# Fitting a nanobody to a haloarchaeal ArsR regulator

How does a binder grip a site where greasy side chains, charged groups and exposed backbone lie side by side? Each asks for a different partner, and any polar group taken out of water needs its hydrogen bonds replaced. This is the problem posed by our target, an ArsR family transcriptional regulator from Haloferacales.

Target sequence: MEQREEPPAGMLDELARVPVDEALDALNHSQRREVLMKLLTRDSQESLPVVFADSKGSADELDRAVTADYAHLSKLAEYGFISWNRDTQEVTQGSNFGDIDPLLQLLADNEAELPDSWL

Starting nanobody: QVQLQESGGGLVQAGGSLRLSCAGSGRMSEIAAMAWFRQAPGKEREFVSSIRWDNGAAVYRDSVKGRFTIARDNAANAVYLQMNSLKPEDTAVYYCAAAESFVSDHYWGQGTQVTVSS

Backbone model:
């Protein structure tokens, strides 16, 4: 009878704190998926240009769409999956990109099996 | 597949105004946004302003807010940059850029020189 080695009790807490929920939340929008998947094919220092609007103070319908685009980059940066240079409007892999990298690679390797709306 | 041509650059005194134009041709129906960047000698190319093609929402770098205005004309496949209250630090080659998505490699124009003399 073979028995798997059980993780320590603290391992379950670490699994609960593994960034799986953050990774899934990051992937829960097409624009965030596009950013992350394009960064996957680049070196860690290679930049990816972004186009977005920085909404300040306006509340009309145009500004709401712009605010949503801005929030996508902010969410990814807050998770540490990207670094965002606002002077050049470029993104690079963030310090935590390695946490989502394996999941992105799995998805990239199986792109043909993903829904058409994936990207 | 997209070609961009800038015009309207030149020499102007500080406090003056210029209007840059960028005409696009080719597969412009796939463009999601257009932007202006600039590069001074010895410096990195920096973002100036962008505008979303679908709704006209605009973004500006902080140092140009209130002085520069970006506008689009979808029918003419063009974007414009009205530059007022120009300063010597605005001296640069200004590049028009177009992007097919929120994140993409950009199509670039060849640039137009803006020189602001004191």
């Amino acid at each position: 009878m073979e028995q798997r080695e059980e993780p320590p009790a603290g391992m379950l807490d670490e699994l609960a704190r593994v960034p799986v929920d953050e990774a899934l939340d990051a992937l829960n929008h097409s624009q965030r998926r596009e950013v992350l998947m394009k960064l996957l094919t680049r070196d860690s220092q290679e930049s990816l240009p972004v186009v977005f609007a920085d909404s300040k103070g306006s509340a009309d319908e145009l500004d709401r769409a712009v605010t949503a685009d801005y929030a996508h980059l902010s969410k990814l940066a807050e998770y540490g999956f990207i670094s965002w240079n606002r002077d050049t409007q470029e993104v690079t892999q963030g310090s935590n990109f390695g946490d989502i990298d394996p999941l992105l690679q799995l998805l990239a390797d199986n792109e043909a099996e993903l829904p058409d709306s994936w990207l | 597949q997209v070609q961009l041509q800038e015009s309207g650059g030149g020499l102007v005194q500080a406090g003056g105004s210029l209007r840059l134009s960028c005409a696009g041709s080719g597969r412009m129906s796939e463009i999601a946004a257009m932007a202006w960047f600039r590069q001074a000698p010895g410096k990195e190319r920096e973002f100036v302003s962008s505008i979303r093609w679908d709704n006209g929402a605009a973004v500006y770098r902080d140092s140009v807010k209130g002085r520069f205005t970006i506008a689009r004309d979808n029918a003419a496949n063009a974007v414009y940059l009205q530059m007022n209250s120009l300063k010597p630090e605005d001296t640069a080659v200004y590049y028009c850029a177009a992007a097919e998505s929120f994140v993409s490699d950009h199509y670039w124009g060849q640039g137009t020189q803006v020189t602001v003399s004191s």

All structures and outcomes here are predictions, with no affinity measurements behind them. Numbering runs sequentially along each chain rather than by an antibody scheme, and residues belong to the nanobody unless assigned to the target. Each variant is built on and compared with the reference, the best design so far.

## 1. Positions 50 and 59

What happens when p.Ser50Pro and p.Val59Pro put two prolines into the CDR2 loop? The pair is predicted to diminish binding.

In the reference, Ser50 hydrogen-bonds to the backbone of target Phe52, and Val59 rests against target Phe52, Ala53 and Asp54. The variant cannot be placed reliably. Proline lacks serine's hydroxyl and constrains the backbone, so either swap could be responsible.

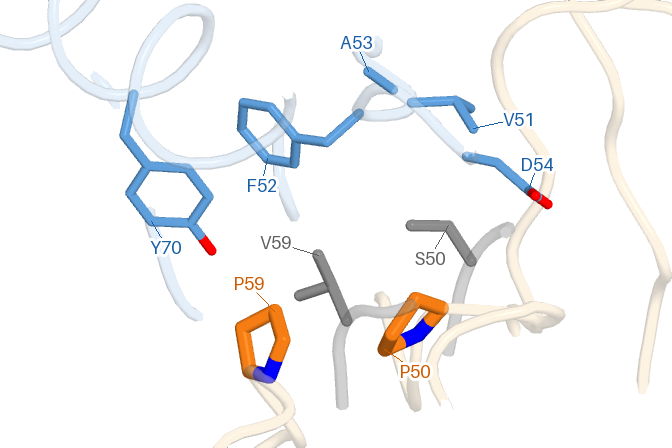
The swaps p.Val59Pro and p.Ser50Pro, with old side chains gray, new ones orange, and target residues including Phe52, Ala53 and Asp54 blue. Only one of the repeated predictions is pictured each time, with dashes for its possible hydrogen bonds; the description keeps to bonds found in a majority of the models.

## 2. Positions 102 and 104

What if CDR3 enlarges one side chain and drops another, through p.Phe102Trp and p.Ser104Gly? This is expected to enhance affinity, and the variant becomes the reference.

Like phenylalanine, Trp102 nestles among target Gln31, Val35, Phe52, Asp69 and Leu73 and bonds backbone to backbone with target Val51. It gives up packing against that valine but adds a hydrogen bond to target Glu34, plausibly through the indole NH that phenylalanine lacks. Gly104 keeps the backbone bond to target Pro49. The added bond may explain the gain, though neither swap is tested alone.

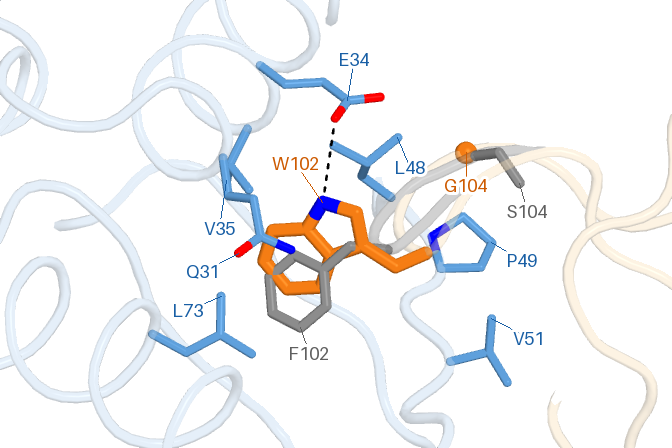
The swaps p.Phe102Trp and p.Ser104Gly beside target Glu34, Val35, Pro49 and Val51.

## 3. Positions 99 and 104

How does CDR3 respond to p.Ala99Gly with p.Gly104Leu? The combination is predicted to destabilize the complex severely.

Ala99 only grazes target Val51, while Gly104 bonds to the backbone of target Pro49. No dependable pose emerges afterward. Leucine may crowd the closely paired backbones, and a new glycine may loosen the loop.

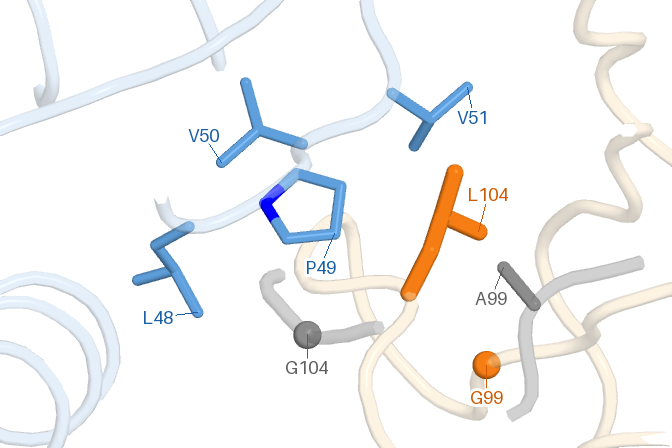
The swaps p.Gly104Leu and p.Ala99Gly along target Leu48 through Val51.

## 4. Positions 55 and 105

What comes of two modest polar swaps, p.Asn55Ser in CDR2 and p.Asp105Asn in CDR3? They are expected to reduce affinity sharply.

Asn55 has no steady partner in the reference, whereas Asp105 forms a salt bridge with target Arg42. Asparagine preserves the shape but removes the charge. That makes the bridge the likelier explanation, although the variant's placement is too uncertain to confirm it.

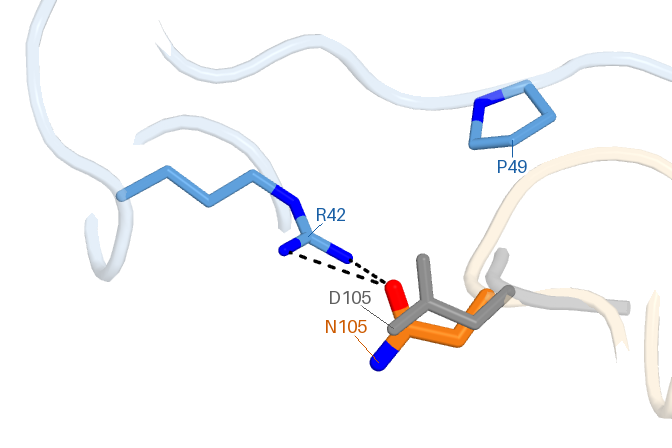
The swap p.Asp105Asn near target Arg42 and Pro49.

## 5. Positions 33 and 59

What do longer side chains bring, with p.Ala33Met in CDR1 and p.Val59Arg in CDR2? The result is computed to be unfavorable.

The nanobody shifts. Position 33 moves from target Val51 to target Phe52, and position 59 leaves target Phe52, Ala53 and Asp54 for target Ala65. Ala35 and Phe37 now meet target Phe52, and Glu44 meets target Lys56. However, Ser50 loses its hydrogen bond, and framework Phe47 releases target Asp87 and Gln89. The new contacts apparently do not repay those losses.

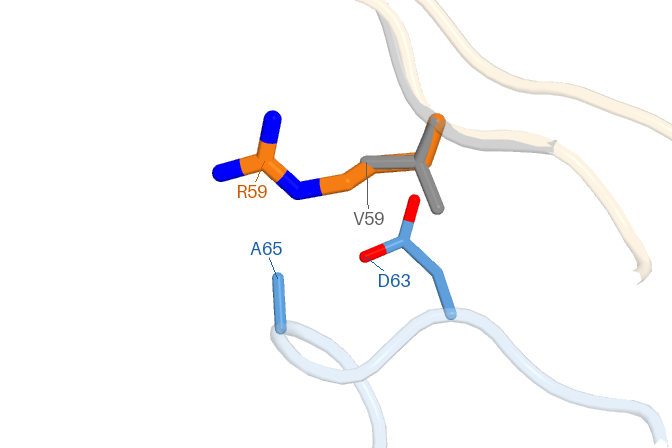
The swap p.Val59Arg near target Asp63 and Ala65, with the old binder laid onto the new pose.

## 6. Positions 99 and 101

Suppose CDR3 takes on an acid and an amide, p.Ala99Asp and p.Ser101Asn: what follows? The swaps are predicted to diminish binding greatly.

Before the change, Ala99 brushes target Val51 and Ser101 hydrogen-bonds to target Glu34. Without a trustworthy new pose, we can only infer that a charge sits poorly beside valine, or that the longer amide misaligns the bond.

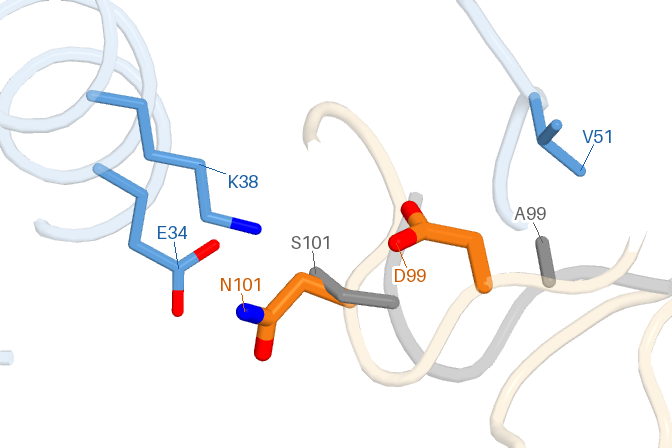
The swaps p.Ser101Asn and p.Ala99Asp with target Glu34, Lys38 and Val51.

## 7. Positions 55 and 102

What if CDR2 gains a tryptophan and CDR3 gives one up, through p.Asn55Trp and p.Trp102Glu? This is computed to be strongly unfavorable.

Asn55 has no lasting contact to lose, but Trp102 fills a partly hydrophobic pocket bordered by target Glu34 and Asp69. Glutamate would remove the ring and bring like charges together, which may be why the variant finds no convincing placement.

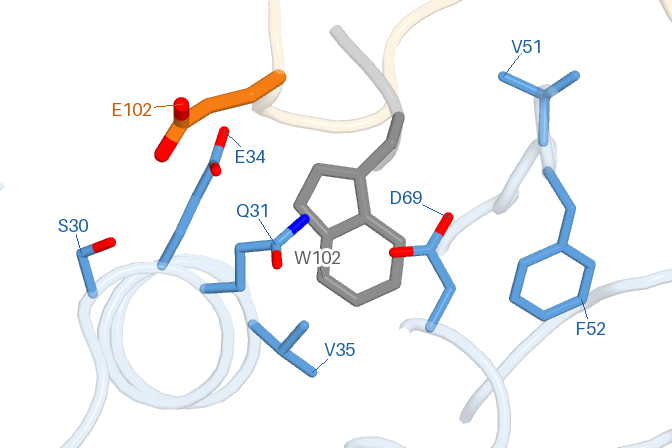
The swap p.Trp102Glu, laid onto the earlier pose, among target Glu34, Val35, Phe52 and Asp69.

## 8. Positions 58 and 99

How do p.Ala58Val in CDR2 and p.Ala99Gly in CDR3 fare together? They are expected to reduce affinity.

Position 58 trades a faint contact with target Asp54 for equally faint ones with target Asp63 and Val66, and position 99 loses touch with target Val51. These small changes do not clearly explain the result. Gly99 also appears in variant 3, so the steeper decline there hints at a cost from Leu104.

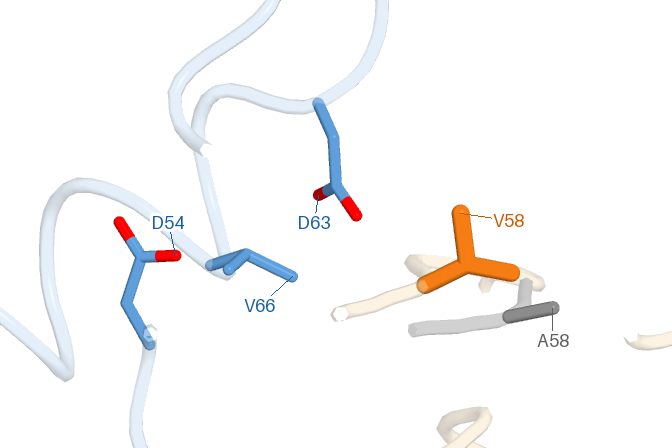
The swap p.Ala58Val near target Asp54, Asp63 and Val66.

## 9. Positions 103 and 106

What do p.Val103Pro and p.His106Tyr do to CDR3? Together they are predicted to destabilize the complex markedly.

Val103 lies against target Glu34, Val35, Leu48 and Val50, and its backbone hydrogen-bonds to target Lys38. His106 leans on target Pro49. The new arrangement is unresolved, but proline could distort this closely fitted stretch, and tyrosine could be too large.

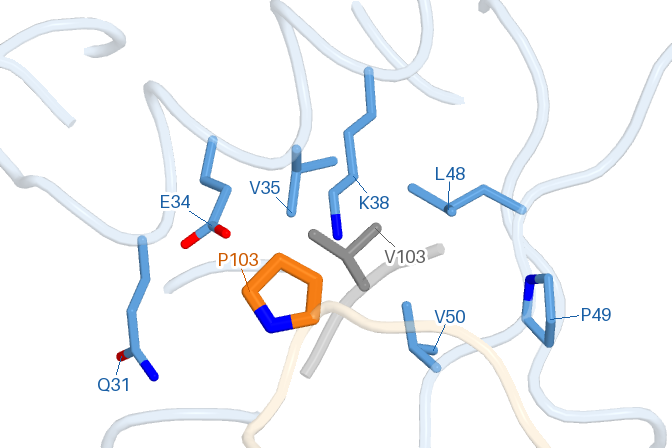
The swap p.Val103Pro among target Val35, Lys38, Leu48 and Val50.

## 10. Positions 52 and 104

Where does p.Arg52Lys in CDR2 lead when paired with p.Gly104Tyr in CDR3? The variant is expected to reduce affinity substantially.

Locally, the contacts look attractive. Lys52 retains target Ala53, reaches target Val51 and forms a salt bridge with target Asp69. Tyr104 keeps its backbone bond and adds packing along target Pro49 through Val51. Yet the pose shifts: Phe47 and Arg61 lose their backbone bond and salt bridge to target Asp87, and Trp102 loses its bond to target Glu34. Those anchors seem to outweigh the additions.

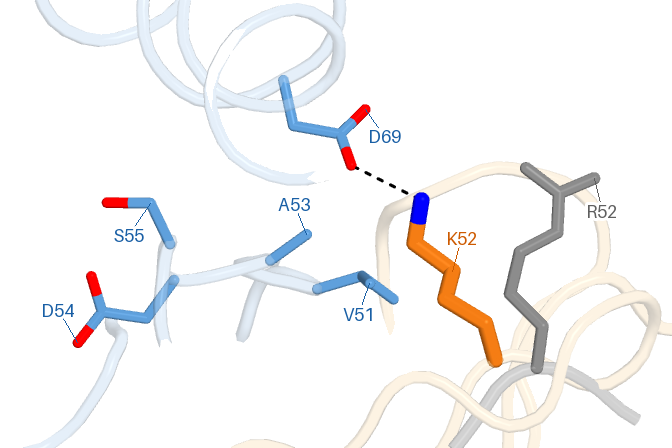
The swap p.Arg52Lys with target Val51, Ala53 and Asp69.

## 11. Positions 51 and 106

What should we expect from p.Ile51Thr in CDR2 and p.His106Trp in CDR3? The pairing is computed to be highly unfavorable.

Ile51 has no regular contact with the target, while His106 sits against target Pro49. The variant yields no credible pose. Tryptophan may overfill the histidine's space, or threonine may disturb the nanobody's own packing.

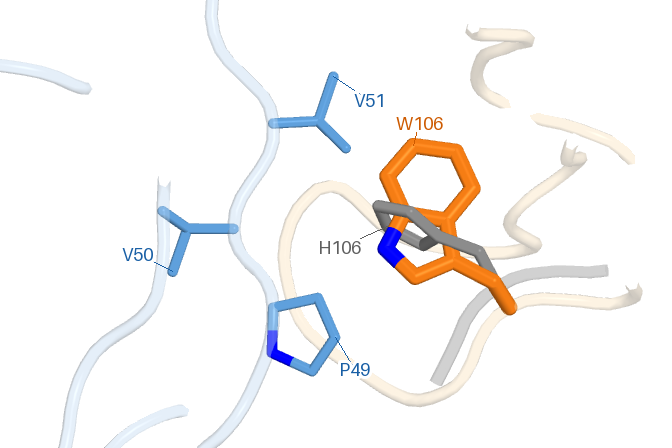
The swap p.His106Trp beside target Pro49, Val50 and Val51.

## 12. Positions 102 and 105

How about a smaller ring and one less charge in CDR3, from p.Trp102His and p.Asp105Val? These swaps are predicted to diminish binding steeply.

Histidine offers less surface to the pocket that Trp102 occupies, and valine cannot replace the salt bridge from Asp105 to target Arg42. With the new pose uncertain, either or both could be at fault.

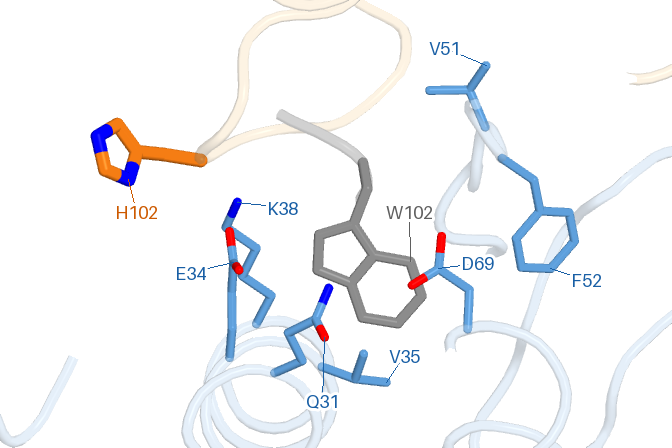
The swap p.Trp102His, laid onto the earlier pose, among target Gln31, Glu34, Val35 and Phe52.

## 13. Positions 57 and 58

What happens when neighboring CDR2 alanines turn polar, through p.Ala57His and p.Ala58Arg? The change is predicted to destabilize the complex.

The alanines lightly touch target Ala53 and Asp54, respectively. His57 instead skims target Asp63, and Arg58 finds no steady partner. Placing a positive charge near acidic residues does not guarantee a salt bridge.

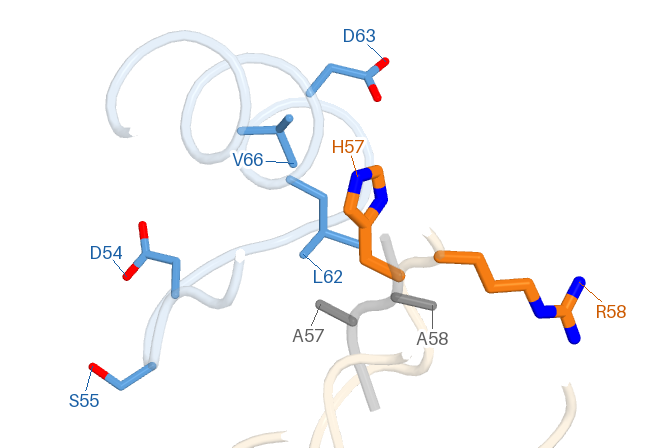
The swaps p.Ala57His and p.Ala58Arg near target Asp54, Leu62 and Asp63.

## 14. Positions 57 and 106

And what of two hydrophobic swaps, p.Ala57Leu in CDR2 and p.His106Ile in CDR3? They are computed to be unfavorable.

Leu57 exchanges a glancing contact with target Ala53 for packing against target Asp63 and Val66, while Ile106 still meets target Pro49. Meanwhile, the Ser50 hydrogen bond slips from target Phe52 to target Val51, and Val59 loses target Asp54. The extra packing may come at the expense of CDR2's alignment.

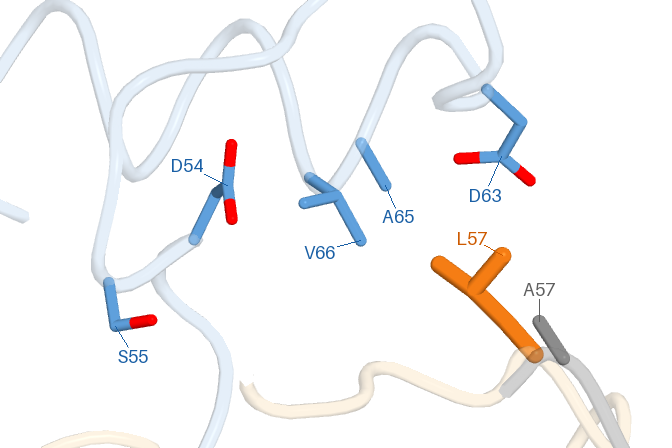
The swap p.Ala57Leu with target Asp54, Asp63 and Val66.

## 15. Positions 99 and 102

What results when p.Ala99Thr accompanies p.Trp102Glu in CDR3? This is expected to reduce affinity drastically.

Ala99 has only its light touch on target Val51 at stake, whereas Trp102 has a whole pocket. As in variant 7, no reliable pose remains. Two similar outcomes with different companion swaps point toward Glu102, without clearing threonine.

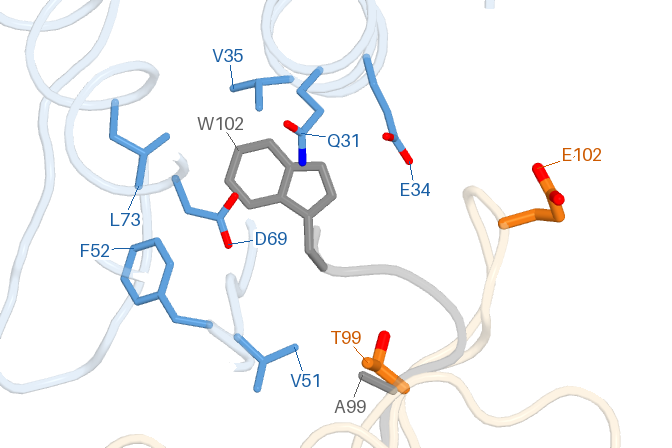
The swaps p.Trp102Glu and p.Ala99Thr, laid onto the earlier pose, near target Glu34, Val51 and Asp69.

## 16. Positions 52 and 59

How does CDR2 take p.Arg52Leu and p.Val59Met? The pair is predicted to boost binding, and both swaps enter the reference.

Leu52 contacts target Ala53, as arginine does, but without a charge. Met59 keeps target Phe52 and Ala53 and exchanges target Asp54 for target Tyr70. Elsewhere, Val103 gains packing against target Lys38. Nonpolar side chains plausibly suit this patch of alanine and aromatic rings, though the credit cannot be divided.

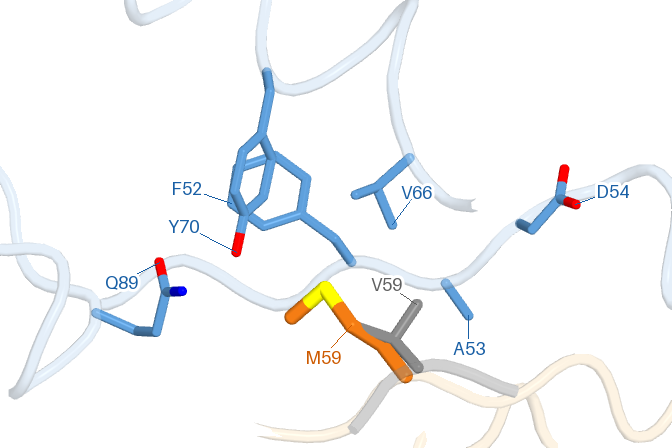
The swap p.Val59Met among target Phe52, Ala53, Asp54 and Tyr70.

## 17. Positions 32 and 55

What follows from p.Ala32Tyr in CDR1 and p.Asn55Asp in CDR2? They are predicted to stabilize the complex, making this variant the reference.

Ala32 has no consistent contact, but Tyr32 reaches target Val51. Position 55 lacks a steady partner before and after, and Val103 loses its packing against target Lys38. Covering valine with a ring is a reasonable explanation, although an indirect effect of aspartate remains possible.

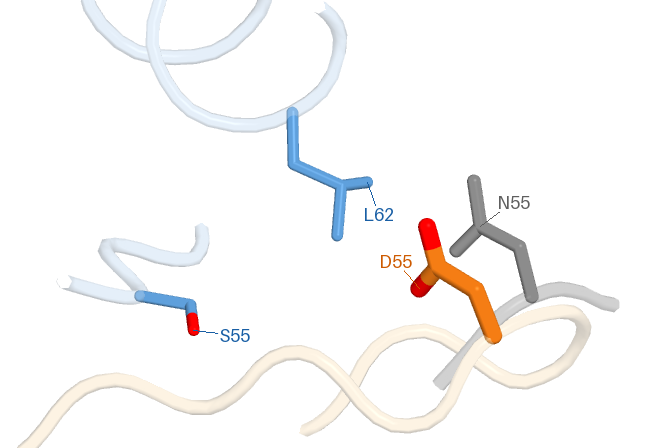
The swap p.Asn55Asp near target Ser55 and Leu62.

## What this target asks of a binder

The best design is variant 17, which carries p.Ala32Tyr, p.Arg52Leu, p.Asn55Asp, p.Val59Met, p.Phe102Trp and p.Ser104Gly. Together these are expected to enhance affinity greatly over the start, and the interface is modelled with confidence.

Final sequence: QVQLQESGGGLVQAGGSLRLSCAGSGRMSEIYAMAWFRQAPGKEREFVSSILWDDGAAMYRDSVKGRFTIARDNAANAVYLQMNSLKPEDTAVYYCAAAESWVGDHYWGQGTQVTVSS

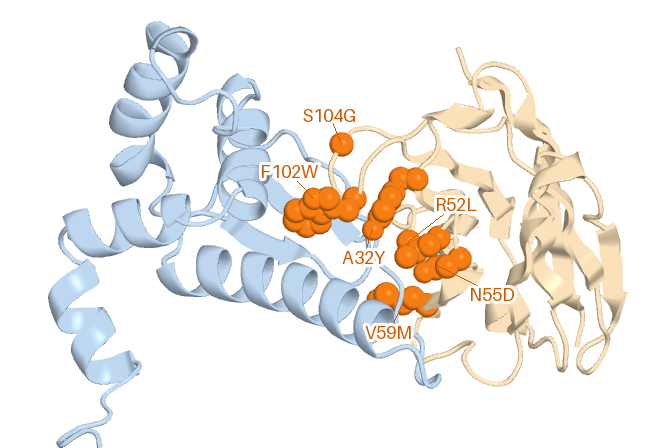
The whole final complex, with the target pale blue, the binder pale orange and side chains that differ from the start as orange spheres.

The predictions favor an interface centered on CDR3. Tryptophan at 102 supplies a broad ring and a hydrogen bond to target Glu34, and valine at 103 covers the adjoining hydrophobic surface. A small residue at 104 pairs with the backbone of target Pro49, histidine at 106 rests on that proline, and an acid at 105 meets target Arg42.

Around this core, they favor Tyr32 and Ala33 against target Val51, with nonpolar Leu52 and Met59 over the patch formed by target Phe52 and Ala53. Polar anchors complete the fit: Ser50 to the backbone of target Phe52, the Ala58 backbone to that of target Asp54, and framework Phe47 and Arg61 to target Asp87.

Because swaps come in pairs, individual warnings remain inferences. The predictions disfavor designs with proline in the contacting stretches, a smaller or acidic residue at 102, bulk at 57, 58 or 104, a neutral residue at 105, larger rings at 106, or a replacement for Ala99. They also disfavor new contacts gained by pulling the existing anchors apart.